The surface this binder covered on RsfS, a ribosomal silencing factor from an Armatimonadota bacterium, ran from a short loop, across a sheet, to a helical stretch rich in aromatic side chains. The 91-residue minibinder lay against it mainly with its third and fourth helices. Every structure and every effect on binding described here came from a model's prediction, not from measurement.

The target sequence: MTTEEKVSVVLQALDERKAQEIRVLDVSERTQLTDRLIICSGTSNIHIRAVVDRILEMMKERGIKGIRCEGYREARWVLIDFGDVVVHVFDPEERAYYRLEEFWTRAPRPAEASLPASQAG

The starting binder, which served as the first lead: MKVSEEEKEFFKRVAEALKRMAEAENAEEMNRIIKEELPELMKVAKESNYQYLIWIMRKIYRKFKTTGDIEVVREDIEFAAEYFEELYKRR

Following W55F and F79A in the first trial, the binder was predicted to bind far more weakly. Its Trp55 had rested on the target's Leu79 and Val86 and hydrogen-bonded to Asp81, while its Phe79 had met the target's Phe103 and Trp104. With both side chains reduced, the model found no reliable placement, and either loss could have been responsible.

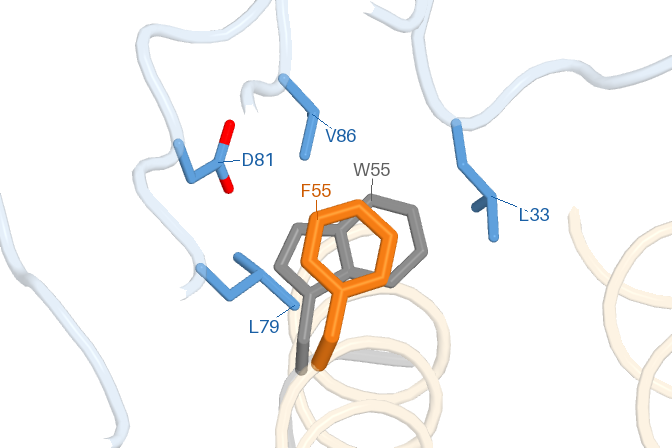
W55F laid onto the earlier pose near the target's Leu79, Asp81 and Val86, with the old side chain gray, the new one orange and target residues blue. The close-ups each come from a single predicted structure, whose polar contacts are dashed; the discussion ignores those that don't recur across predictions.

V72T and D76S gave a likely poorer binder than the current lead. Ser76 kept the aspartate's hydrogen bonds to the target's Thr31 and the backbone of Gln32, but no longer nestled against Thr31. Position 72 only grazed Gln32 either way, so the smaller residue at 76 seemed the likelier cause.

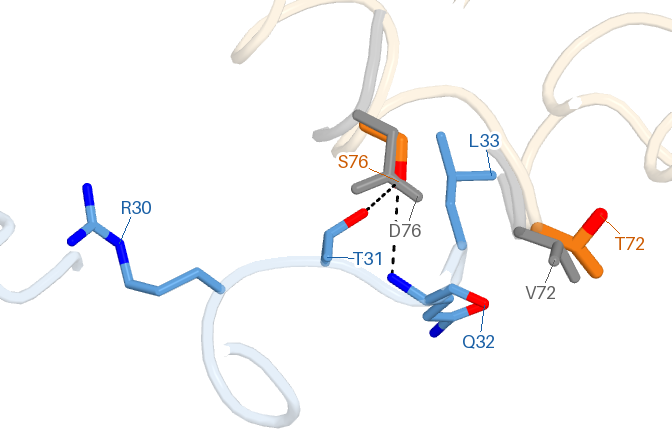
D76S and V72T beside the target's Thr31, Gln32 and Leu33.

D76K with F79L was worth a look, because it impaired predicted binding. Leu79 still reached the target's Phe103 and Trp104 and added Thr31, but Lys76 lost both the hydrogen bond and the packing with Thr31. A long, positive side chain may have fitted this loop poorly, though the leucine could also have contributed.

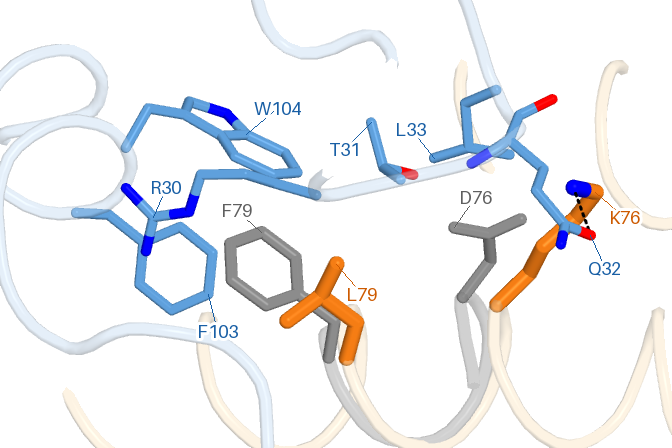
D76K and F79L with the target's Thr31, Gln32, Leu33, Phe103 and Trp104.

Judged against the current lead, the F79G variant's modelled hold was far looser. This change alone removed the ring lying against the target's Phe103 and Trp104, and left no dependable pose. Glycine probably cost both hydrophobic contact and stability in the binder's fourth helix.

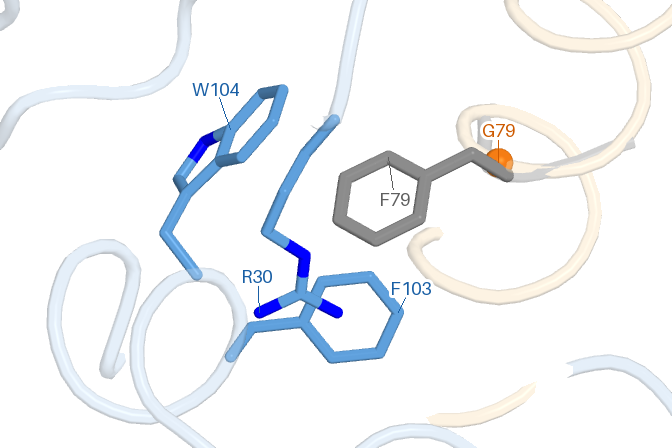
F79G laid onto the earlier pose, near the target's Phe103 and Trp104.

R62E came next, and the binder outperformed the current lead in the prediction. Arg62 had had no lasting partner, whereas Glu62 formed a salt bridge with the target's Arg68. Offering a negative charge to that arginine plausibly explained the gain, and the change was carried forward.

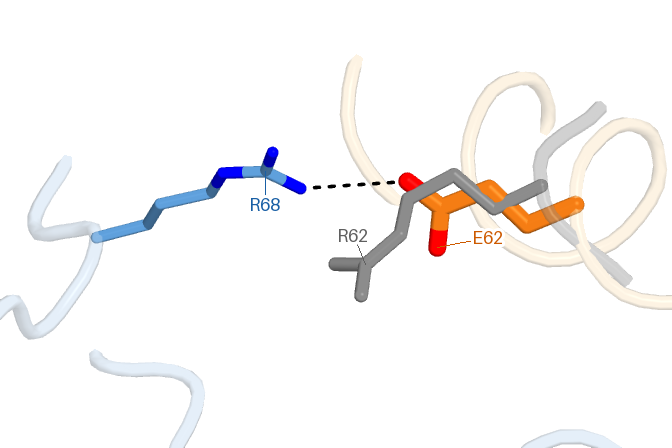
R62E next to the target's Arg68.

With K59L, K63E, D76A and F79Y in place, the target was predicted to be engaged far worse. Leu59 gave up the salt bridge to the target's Asp81, Glu63 only brushed Gln32, and Ala76 let go of the loop from Thr31 to Leu33. Tyr79 kept Phe103 but lost Trp104. No single loss could be blamed.

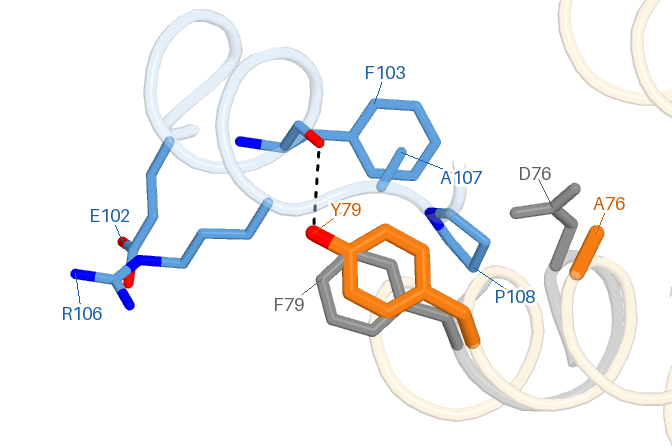
F79Y and D76A, with the old binder laid onto the new pose, near the target's Phe103 and Arg106.

After K63M and E82R, the binder was expected to bind more weakly. Met63 added contact with the target's Leu33, but Arg82 forfeited the glutamate's salt bridge to Arg106. Placing a positive charge beside that arginine was the more plausible problem.

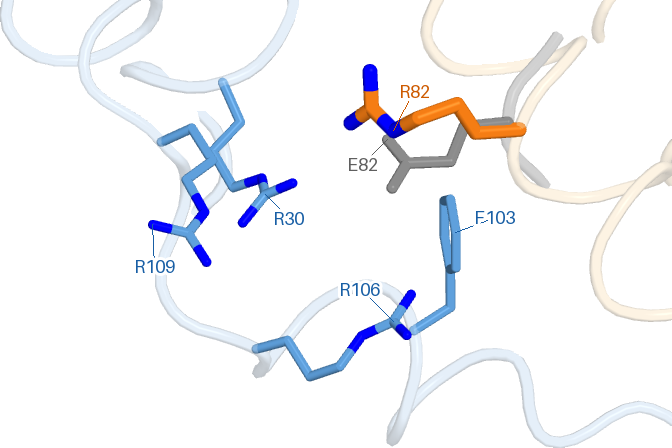
E82R among the target's Phe103, Arg106 and Arg109.

V3Y, W55I, K59H and D76V made for a likely much poorer binder, which the model could not place with confidence. Together they disturbed the grip of the binder's Val3 on the target's Tyr97, of Trp55 and Lys59 on Asp81, and of Asp76 on the Thr31 loop. Their separate costs remained unknown.

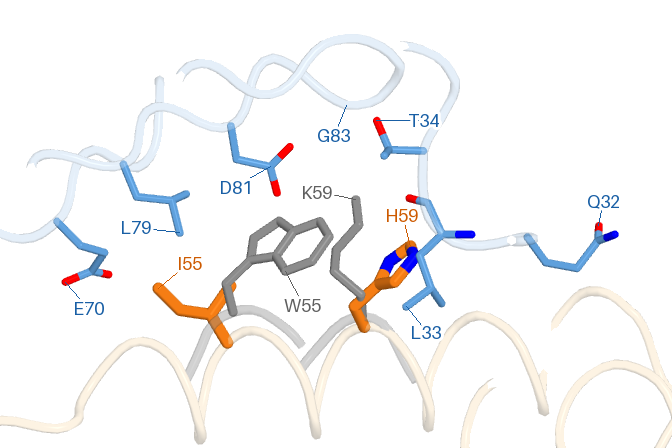
W55I and K59H laid onto the earlier pose, near the target's Leu33, Leu79 and Asp81.

M1L with Q51P improved predicted binding. Leu1 stayed against the target's Tyr97, while Pro51 traded a hydrogen bond to the backbone of Trp77 for packing against that residue. The binder's Phe11, Asn49 and Ile54 also picked up the target's Tyr98, Glu74 and Glu70, respectively. Proline often suits the start of a helix and may have settled the third helix here. Both changes joined the lead.

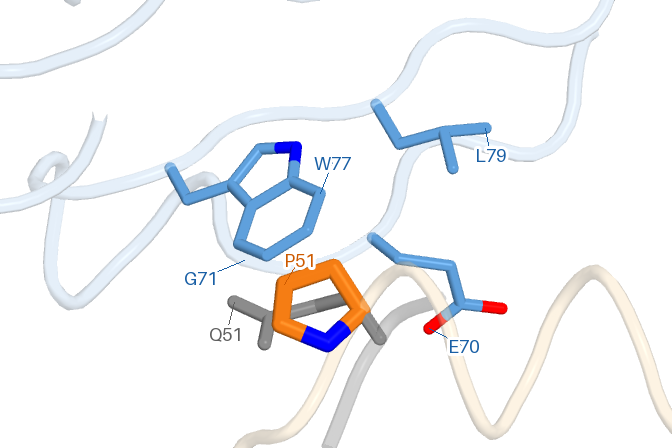
Q51P beside the target's Glu70, Gly71 and Trp77.

Against the current lead, the modelled hold of the P51N, I54R, I56F and E82W variant was much looser. Asn51 hydrogen-bonded to the backbone of the target's Trp77, Arg54 paired with Glu70, and Phe56 stayed on Leu33. However, Trp82 lost the salt bridges to Arg106 and Arg109, and the binder's Glu86 lost Arg106 too. The new polar contacts apparently could not compensate.

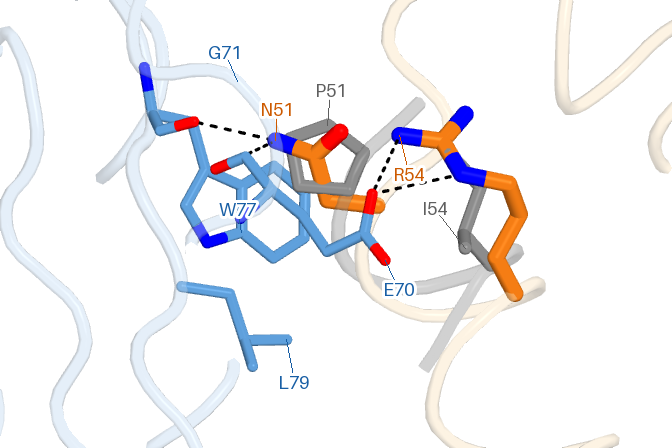
P51N and I54R near the target's Glu70 and Trp77.

The next trial combined Y50I and D76K, and the binder was predicted to fall far short of the current lead. Ile50 gained contact with the target's Trp77 and Tyr98, but Lys76 made neither of the aspartate's hydrogen bonds. The binder's Ile60 and Lys63 also came away from Leu33 and Gln32, suggesting that the whole loop was less well held.

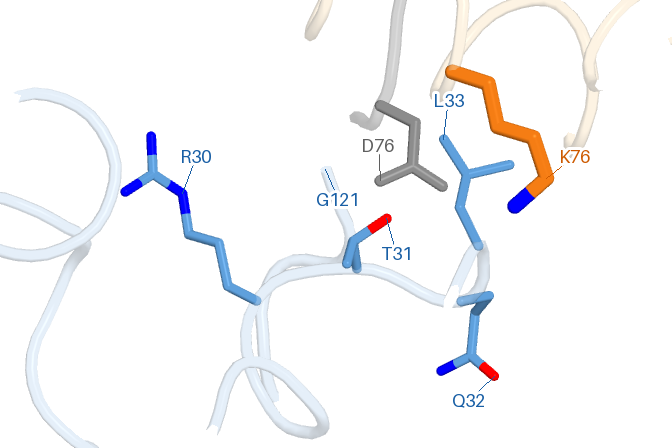
D76K beside the target's Thr31, Gln32 and Leu33.

With P51Y, E82R, E86K and R90Q, the modelled engagement was worse than the current lead's. Tyr51 hydrogen-bonded to the target's Glu74 but left Trp77, and Gln90 gained hydrogen bonds to Tyr97 and Arg99. The charge reversals at 82 and 86 removed the salt bridges to Arg106 and put Lys86 near Arg99, which probably outweighed those additions.

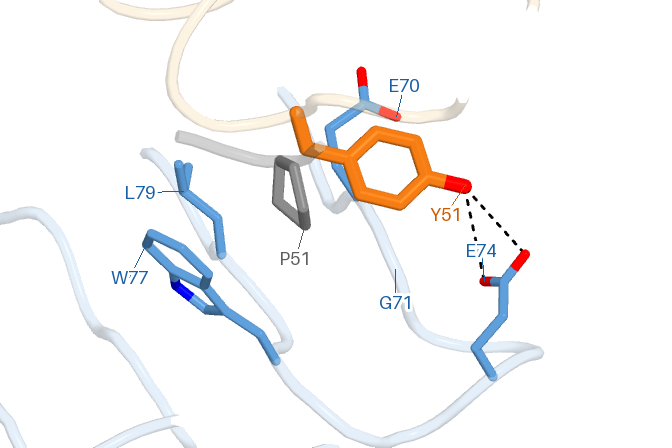
P51Y with the target's Glu70, Gly71, Glu74 and Trp77.

Following Y52K and E82R, the binder was predicted to bind much more weakly, and its pose shifted. Tyr52 had spanned the target's Trp77 and Leu100, but Lys52 reached only Trp77. Arg82 lost steady contact altogether. Since both earlier variants with E82R had fallen less far, a charge in this hydrophobic patch may have added to the damage.

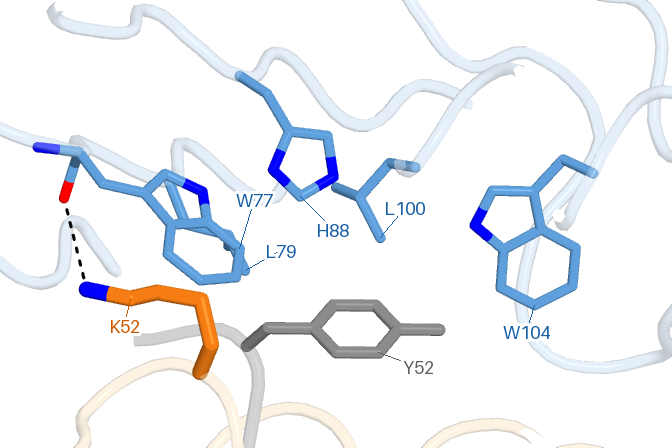
Y52K near the target's Trp77, His88, Leu100 and Trp104.

I56T and K63I produced a likely better binder, and both were kept. Thr56 largely withdrew from the target's Leu33, while Ile63 covered Leu33 as well as Gln32. A nonpolar residue seemed to suit 63, although methionine had made the same contacts in a weaker variant, and neither change was tried alone.

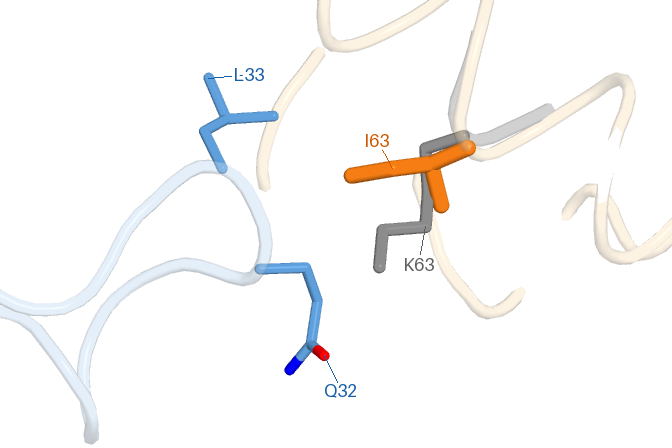
K63I against the target's Gln32 and Leu33.

N49T with Y52L impaired predicted binding. Thr49 kept the contact with the target's Glu74. Leu52 still touched Trp77 and Leu100, but lost the contact with His88 and the hydrogen bond to Trp104 that tyrosine made in the current lead. Hydrophobic character alone was apparently not enough here.

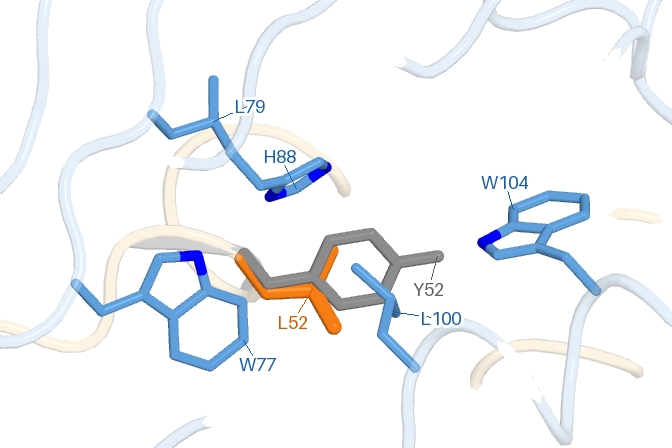
Y52L among the target's Trp77, His88, Leu100 and Trp104.

The R90W variant's computed hold was about as firm as the current lead's. Trp90 still lay against the target's Arg99, shedding both a like-charge pairing with it and a hydrogen bond to the backbone of Tyr97. The binder's Arg91 then sat near Arg99 instead. The effects may have cancelled, and Arg90 stayed.

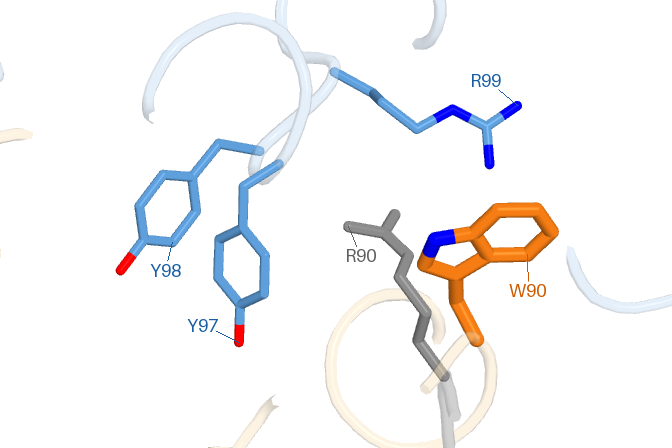
R90W beside the target's Tyr97, Tyr98 and Arg99.

With F10L, L18F, Y50Q and T66A, the binder was predicted to outperform the current lead, and all four were adopted. Position 50 only skimmed the target's Tyr98 before and after, and the others had no steady partners. The binder's Arg58 gained a salt bridge to the target's Asp81, perhaps through repacking, but the changed residues' own contacts did not explain the gain.

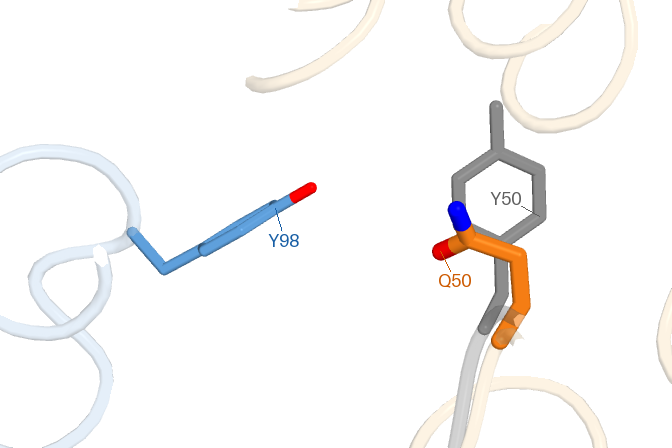
Y50Q near the target's Tyr98.

With F11L and Y83L in place, the target was engaged less well in the model. Leu11 fell away from the target's Tyr98. Leu83 kept Phe103 but lost Leu100 and the hydrogen bond to the backbone of Tyr98. New hydrogen bonds to Tyr98 from the binder's Glu7 and Gln50 seemingly did not make up for the missing rings.

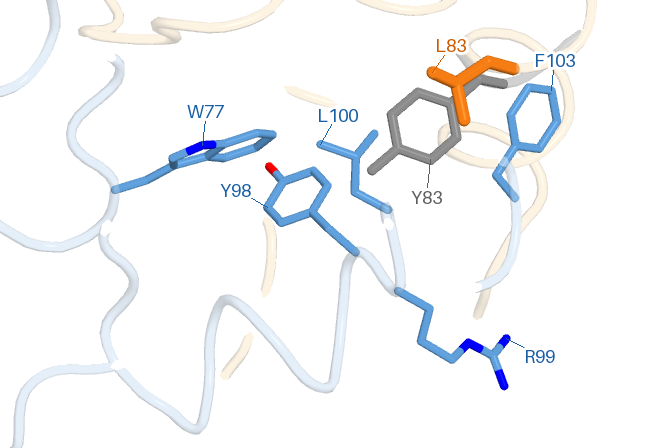
Y83L with the target's Tyr98, Leu100 and Phe103.

The best design overall carried M1L, F10L, L18F, Y50Q, Q51P, I56T, R62E, K63I and T66A. It had a confidently modelled interface and was predicted to bind far better than the start.

Its sequence: LKVSEEEKELFKRVAEAFKRMAEAENAEEMNRIIKEELPELMKVAKESNQPYLIWTMRKIYEIFKATGDIEVVREDIEFAAEYFEELYKRR

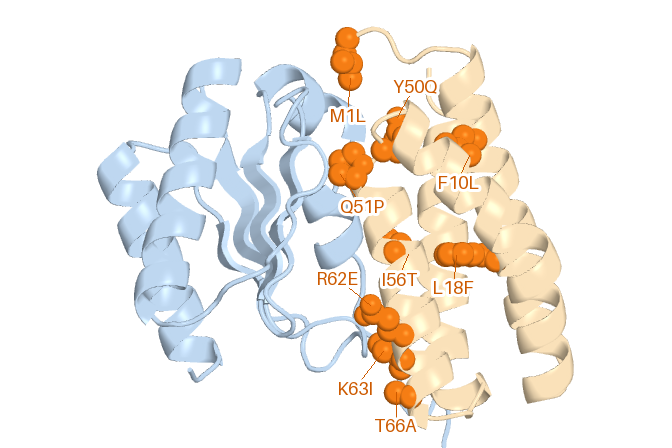
The final complex, with the target pale blue, the binder pale orange and side chains that differ from the start as orange spheres.

For this target, the predictions favored an aromatic core on the binder. Phe79 against the target's Phe103 and Trp104 had the most direct support. Evidence from combined changes also favored Trp55 over Leu79 and Val86, Tyr52 between Trp77 and Leu100, and Tyr83 beside Leu100 and Phe103, each pairing a ring with a hydrogen bond.

Around that core, they favored complementary charges: Arg58 and Lys59 facing the target's Asp81, and Glu82 and Glu86 facing Arg106. Glutamate at 62 helped on its own, although its bridge to Arg68 was not among the final design's contacts. The target's Thr31 loop was best served by the short, hydrogen-bonding Asp76, with nonpolar Ile63 nearby, and Pro51 sat well against Trp77. The changes to avoid, as far as these mostly combined trials could show, were shrinking the core aromatics, replacing Asp76, and putting a positive charge at 52, 82 or 86.